# Side-chain replacements in a minibinder against a DUF72 protein

The target is a DUF72 domain-containing protein from Bacteroidota.

Target sequence: MDFGKLADISRVDFTLPPNHPDTLPLLQQSGSYLKPQVYVGLPVWVNKAWVGKYYPAGIPEKESLLWYGKQFNTIELNSTHYHIPSPDTIDRWRNMVPRGFKFCPKFPQLISHEAALRSTQDVTAAFCSAIAGLEDKLGEAFLQLPPSFAPNQLPDLEAFLQFVPESVPLTIELRHPDWFVDNIASMELFEVLEKYKAGTVLTDVAGRRDVLHMRLTTPSAMIRFVGNGLHPTDYTRIDAWVERLQEWFSNGLRQLYFFVHEPDNTLAPELEIYLVERLNKVCGFDLKLPKKYVQPVQGELF

Starting binder sequence: GKKIRTPAQIAEEEEDAMFLLQAILEKRGVTDSDDDDALGERLMREILEAFENGDLDLEASRQLVREIRA

Structure prediction before any mutation:
Amino acid sequence: MDFGKLADISRVDFTLPPNHPDTLPLLQQSGSYLKPQVYVGLPVWVNKAWVGKYYPAGIPEKESLLWYGKQFNTIELNSTHYHIPSPDTIDRWRNMVPRGFKFCPKFPQLISHEAALRSTQDVTAAFCSAIAGLEDKLGEAFLQLPPSFAPNQLPDLEAFLQFVPESVPLTIELRHPDWFVDNIASMELFEVLEKYKAGTVLTDVAGRRDVLHMRLTTPSAMIRFVGNGLHPTDYTRIDAWVERLQEWFSNGLRQLYFFVHEPDNTLAPELEIYLVERLNKVCGFDLKLPKKYVQPVQGELF
Amino acid sequence: GKKIRTPAQIAEEEEDAMFLLQAILEKRGVTDSDDDDALGERLMREILEAFENGDLDLEASRQLVREIRA
């Protein structure tokens, strides 16, 4: 069963939670008022419907990442959840995207789910070594923990954080509601994350409003946004996020990764374009918009 | 037979395995699922083993993707 998927969203209250009381103080103490780094992207780079629309007509599928990187500046890299790529694969990915592009790899399922972090030192070292080959194109890796990963497992998370190399920027996605209902569990969690400079992943999805929180533990935010097929609430939810992000940028947020999901990812670029337009207008950025490929009278990419 | 595999060929197999896995998961309606991620890891392992054993080659893999998406 898909996390947070709902057949009927008509009764969902999509109001974003208020900031956690420690979020703005963290940003003010640890952040920067220099121009933040903003990355907006998708969870896949291959989709046949994008050829002739966001990618030039007739490109081979193997060129999709090249053209994705010309249109978007980051990717939520999910294939690493299923397989640790070889050095040659990592080299190919690094070489196919422009300077400044960021890959945000998802930790292997073997580490996060099957082992639940226990006894994973060797495979974690192998994964971290592999993604280090992305060099300056490594963004923030994220560890998605299953809904069964509960507060009594905080010692397992802390032990895991002790052996992740400091050179790997790391963010943590927690999905058990008791992390956010129990004040003591929440306090202990966020203290551990701050101690190891691990960030938080904020996942906005219709069916799991109970685990959406507004606590940043580093001056970087990672947001995984799951829309509902370009439903009107996709747009009002994006507007609410942009307003919240303006507040965070104004208080010292240094870095943003925002990943736009749609149940049909064919639709995701349209929502990403809306998000980038809103970020530019409201937050004063000059982020590049993805261009549509229209017959050769349009666009600089011809 | 496919007896000798260069690092570049292994990387090409990994990429095609990723495309095949994506197609299979999309057909099954598997998205960002909490408890079904073990299916994806198991399928990826099987696909990569099939390349390694010579039971699958790049042309066959690409044909399977076309058939799944048809």

All structures and changes in binding described here are predicted, not measured.

## Trial 1: Q22E and L25F

Both replacements lie in the binder's first helix. Q22 hydrogen-bonds to the backbone of target V46, while L25 only grazes target Y82. Relative to the starting design, the pair is predicted to impair binding.

F25 rests against target Y82, but binder M44 loses its contact with that ring. E22 gives up the backbone bond and merely brushes target V44. A glutamine amide can donate a hydrogen bond and a charged glutamate cannot, which may explain the cost, although this trial does not separate the replacements. The starting design remains the current lead.

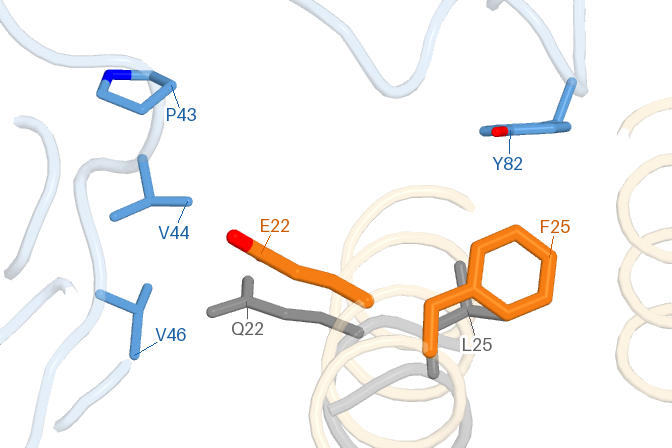
Q22E and L25F near target P43, V44, V46 and Y82, with old side chains in gray, new ones in orange and target residues in blue. These views use one predicted model apiece and draw its polar contacts as dashes; some don't hold up in repeat predictions, and the text doesn't count them.

## Trial 2: E14D and A38M

Binder E14, in the first helix, hydrogen-bonds to target H83, S86 and T89, as well as the S86 backbone. A38, in the binder's loop, lightly touches target Q109. This variant underperforms in silico and is set aside.

D14 keeps the hydrogen bonds but lies less snugly against H83, and M38 finds no lasting partner. The binder shifts, and its L21 leaves target Y82. The shorter aspartate may pull the helix out of position to reach the same partners, though A38M could also contribute.

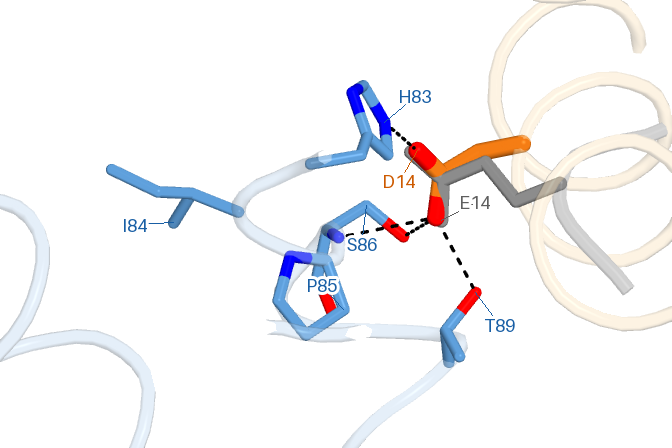
E14D beside target H83, P85, S86 and T89.

## Trial 3: E12Y

E12, in the binder's first helix, makes only glancing contact with target K62 and R92. Replacing it with tyrosine is predicted to be deleterious, so E12 stays.

Y12 lies against both basic residues, but binder Q22 loses its bond to the target V46 backbone, and the backbone of binder A8 loses its bond to target D88. The added surface probably fails to repay these losses and the removal of a negative charge from a positive neighborhood.

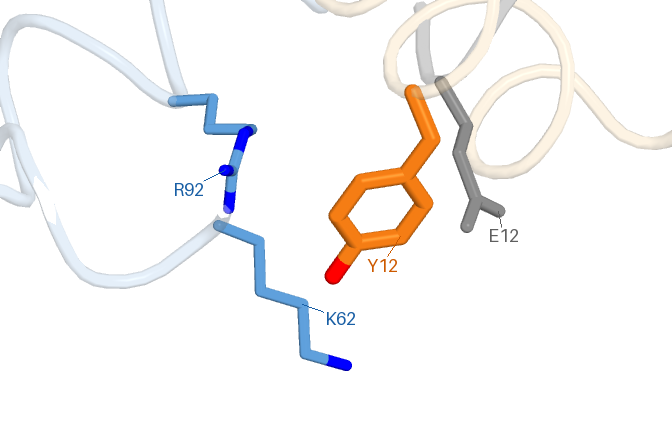
E12Y with target K62 and R92.

## Trial 4: Q22E

Here binder Q22, the partner of the target V46 backbone, becomes glutamate on its own. The replacement is predicted to impair binding and is not kept.

E22 sits against target V44 with no bond to V46, and binder M44 again parts from target Y82. Q22E is thus unfavorable even without L25F. Since glutamine and glutamate are nearly the same size, the likely cause is chemical: a hydrogen-bond donor is lost and a charge lands beside nonpolar valines.

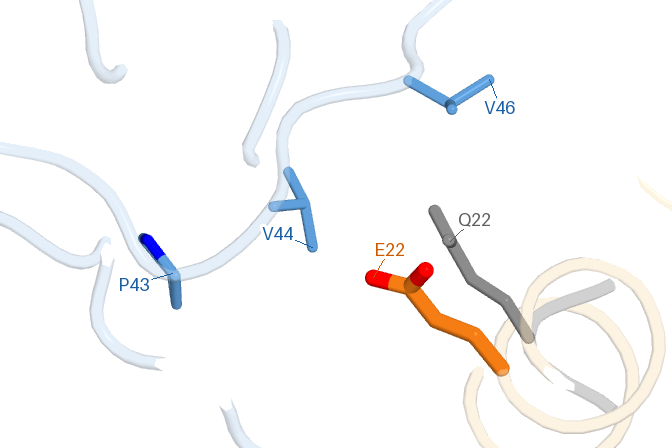
Q22E with target P43, V44 and V46.

## Trial 5: E14W and D32L

Binder E14 bonds to target H83, S86 and T89, whereas D32, in the binder's loop, only skims target K106 and R224. Together, the replacements are predicted to be strongly deleterious, and neither is retained.

The binder moves. W14 spreads over target S79, H83, P85, T89 and W93, but hydrogen-bonds only to H83. L32 settles against target V44 and Y82, and its backbone bonds to Y82. The lost polar network at position 14 seems the likelier cause, but the effect of L32 cannot be read separately.

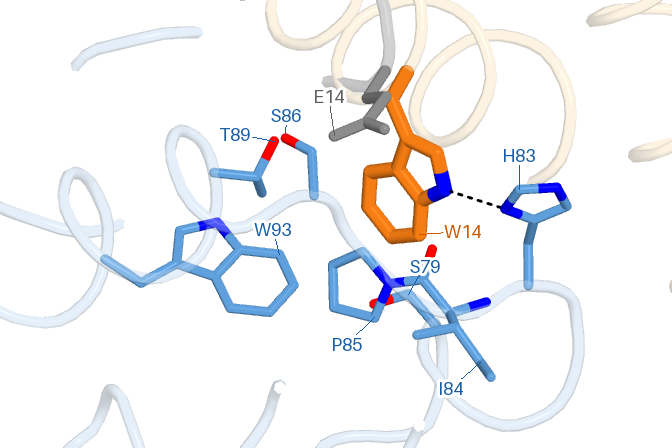
E14W among target S79, H83, P85, S86, T89 and W93.

## Trial 6: A11G and E14R

Binder A11 nestles against target D88 and T89, one helical turn from E14 and its bonds to target H83, S86 and T89. The variant underperforms by a wide margin in silico, leaving the current lead unchanged.

The binder cannot be placed reliably, so there are no new contacts to interpret. Plausibly, arginine cannot accept the hydrogen bonds that glutamate does, while glycine removes a small nonpolar contact and destabilizes the helix.

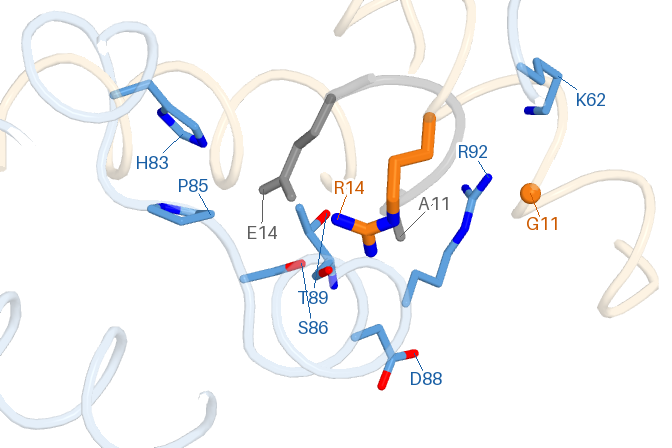
A11G and E14R laid onto the earlier design's pose, near target H83, S86, D88, T89 and R92.

## Trial 7: D32Y

The binder's loop residue D32, at the fringe of target K106 and R224, now becomes tyrosine. This is predicted to improve binding, and the variant becomes the current lead.

Y32 fits against target V44, N78 and Y82, with a hydrogen bond from its backbone to Y82. Next door, binder S33 gains contact with target P43 and bonds through its backbone to target R224, while binder Q22 now also leans on V44. The ring probably seats the loop by covering surface that aspartate leaves unused. L32 makes similar contacts in trial 5, where E14W may mask any benefit.

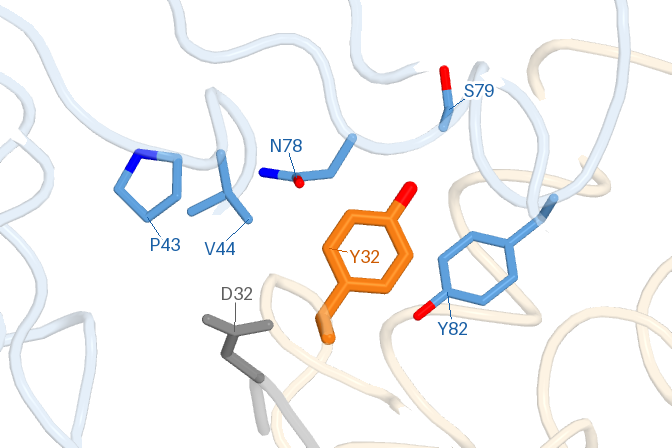
D32Y near target P43, V44, N78, S79 and Y82, with the old binder laid onto the new pose.

## Trial 8: D34Y and D36Y

In the current lead, loop residues D34 and D36 both form salt bridges with target R175. D34 also hydrogen-bonds to target Q144, and D36 to target H113. The double replacement is predicted to impair binding, so the aspartates stay.

Y34 reaches a broad target patch including F3, V205, V226 and H261, and Y36 meets target H81, Q109 and H113. However, the salt bridges vanish, as do the bonds from binder S33 to target K106 and H261. Charge pairing around R175 appears to be worth more than extra aromatic contact.

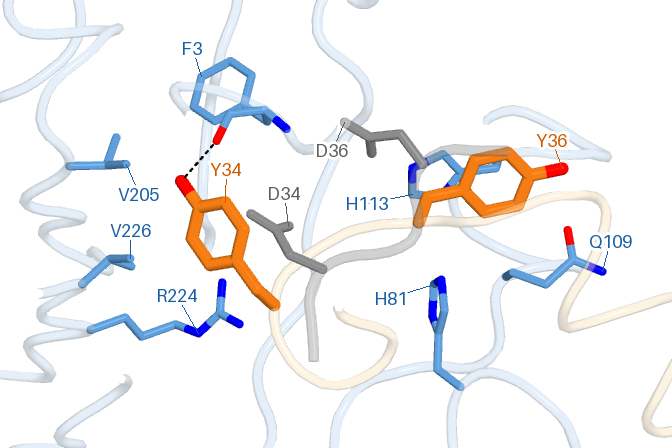
D34Y and D36Y with target F3, H81, Q109, H113, V205, R224 and V226.

## Trial 9: A11N and T31F

Binder A11 rests on target D88 and T89, and T31, in the loop, hydrogen-bonds to target D2 through both side chain and backbone. The combination is predicted to impair binding severely and is dropped.

In a shifted pose, N11 keeps D88 but loses T89, and F31 leaves D2 for faint contact with target R224 and H261. Phenylalanine has no hydroxyl to offer D2, and asparagine may be too large where the helix approaches the target closely. Either could displace the binder.

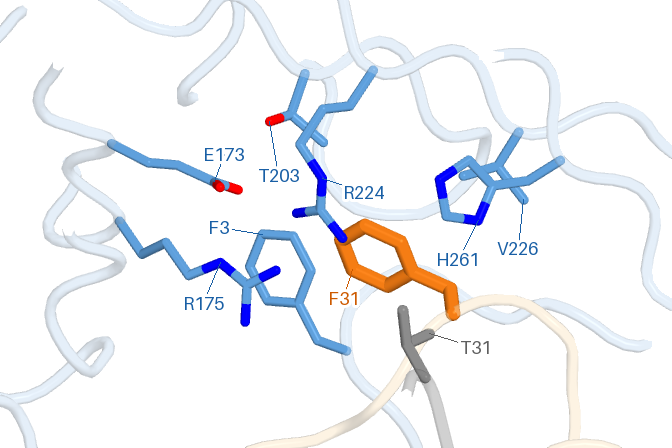
T31F near target F3, R175, R224 and H261, with the old binder laid onto the new pose.

## Trial 10: E26D

E26, in the binder's first helix, has no persistent contact with the target. Shortening it to aspartate is predicted to be neutral, and the current lead keeps E26.

D26 is equally unengaged. Binder L25 gains contact with target Y82, and binder Y32 bonds to the target S79 backbone, without evident benefit. Keeping the same charge at an uninvolved position presumably changes little.

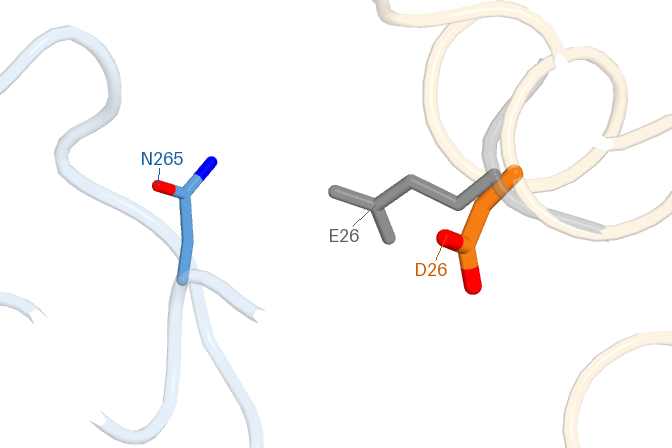
E26D with target N265.

## Trial 11: P7R and E26Q

Binder P7, early in the first helix, just brushes target D88, while E26 has no regular partner. In silico, this pair greatly underperforms the current lead and is discarded.

R7 forms a salt bridge with D88, and Q26 grazes target N47. Meanwhile, the backbones of binder A8 and T31 lose their bonds to target D88 and D2, respectively, and binder A11 leaves target T89. Proline may help define the start of the helix, but the contacts do not clearly explain so large a penalty.

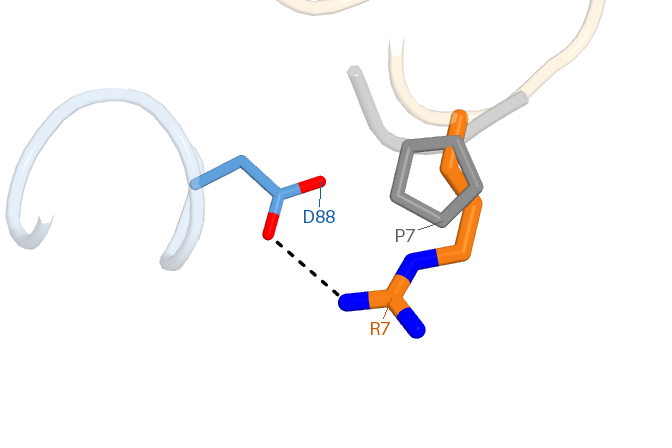
P7R beside target D88.

## Trial 12: Q22E and Y32E

Binder Q22 touches target V44 and bonds to the V46 backbone, and binder Y32 covers target V44, N78 and Y82. Placing glutamate at both positions is predicted to be highly deleterious. The current lead stands.

The binder shifts, and E22 loses the backbone bond. E32 forms salt bridges with target R175 and R224 and a hydrogen bond to Q144, but also approaches the negative charge of target E76. These new pairings apparently cannot make up for losing both the amide and the ring around V44.

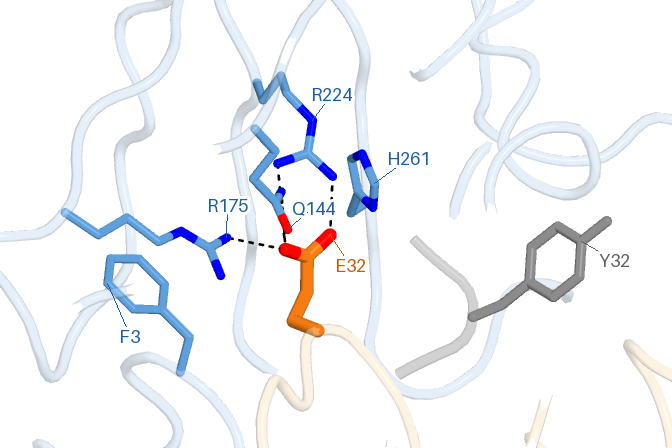
Y32E near target F3, Q144, R175, R224 and H261, with the old binder laid onto the new pose.

## Trial 13: M18F and G29N

M18, in the binder's first helix, lies against target W45 and S79. G29, in the loop, scarcely reaches target D2. The pair is predicted to be beneficial, and both replacements join D32Y in the current lead.

F18 keeps S79 and trades W45 for target H83 and W93, while N29 makes no lasting contact. Binder Y32 gains a hydrogen bond to target S79, and binder D34 loses its bond to target Q144. A rigid ring among aromatic neighbors is a plausible source of the gain, but no variant separates M18F from G29N.

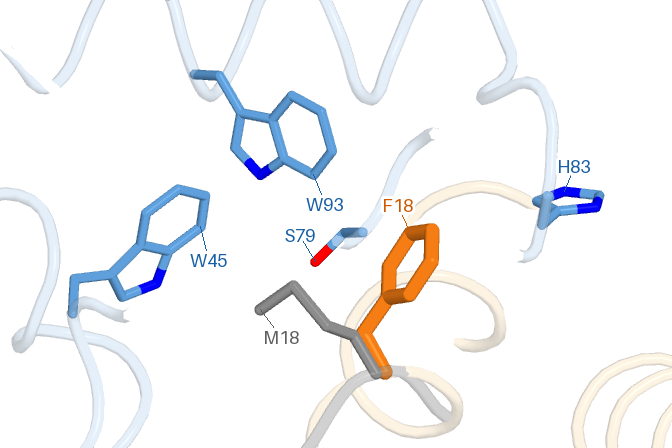
M18F among target W45, S79, H83 and W93.

## Trial 14: V65I

V65, in the binder's third helix, makes marginal contact with target E61. Isoleucine performs about the same in silico and is not adopted.

I65 touches E61 just as lightly. An extra methylene group probably has little to gain beside a charged residue at the edge of the interface.

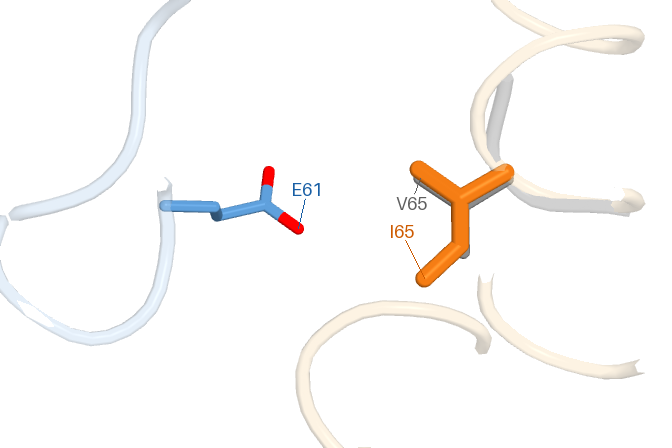
V65I beside target E61.

## Trial 15: Q22K and R45P

Binder Q22 engages target V44 and the V46 backbone, while R45, in the second helix, only skims target E114. These replacements are predicted to impair binding greatly, and the current lead is retained.

No dependable arrangement of the complex emerges, so any explanation rests on general chemistry. Proline within a helix interrupts backbone hydrogen bonding and may distort the fold. Lysine, like glutamate before it, puts a charge where a neutral amide fits.

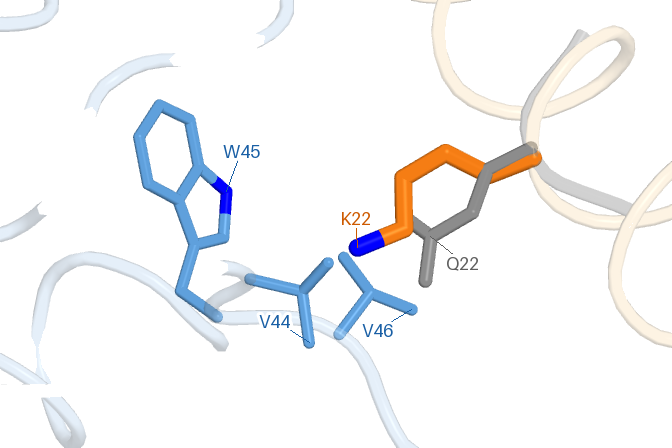
Q22K laid onto the earlier design's pose, with target V44, W45 and V46.

## Trial 16: E41Q

E41, in the binder's second helix, rests against target Q109 and lies near the like charge of target E114. The change to glutamine is predicted to be neutral, so E41 stays.

Q41 removes the repulsion and hydrogen-bonds to target Q109, E114 and the L110 backbone. These contacts do not explain the lack of gain, though such bonds may simply replace ones made with water.

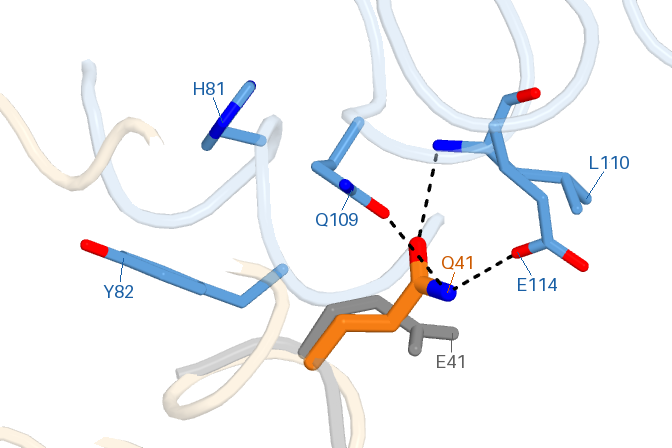
E41Q with target H81, Y82, Q109, L110 and E114.

## The final design

The best design overall carries M18F, G29N and D32Y. It far outperforms the starting design in silico, and its interface is predicted with confidence.

Final binder sequence: GKKIRTPAQIAEEEEDAFFLLQAILEKRNVTYSDDDDALGERLMREILEAFENGDLDLEASRQLVREIRA

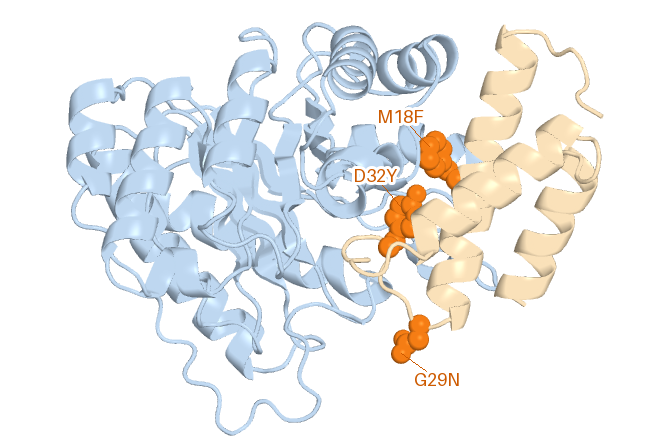
The final complex, with the target in pale blue, the binder in pale orange and the side chains of M18F, G29N and D32Y as orange spheres.

## What this target wants from a binder

Along the binder's first helix, the predictions favor glutamate at 14 for target H83, S86 and T89, and neutral glutamine at 22 for the target V46 backbone. Alanine suits the close approach at 11, and phenylalanine at 18, tested only together with N29, meets target H83 and W93. Binder E15 pairs with target R92, and binder F19 covers target V46, E61 and K62, though neither is varied.

In the loop, the predictions favor tyrosine at 32 against target V44, N78, S79 and Y82. Its preferred neighbors are small and polar: T31 for target D2, S33 for target K106, R224 and H261, and D34 and D36 for target R175. Further untested support comes from binder L21, M44 and L48 around target Y82 and H83, and from binder R69 paired with target E61.

The predictions disfavor glutamate at 22 and tyrosine at 12. On the less direct evidence of paired replacements, they also disfavor changing P7, A11 or E14, putting aromatics at 31, 34 and 36, and introducing lysine at 22 or proline within the second helix. Added bulk or a new salt bridge tends not to help predicted binding when it costs established hydrogen bonds or moves the binder.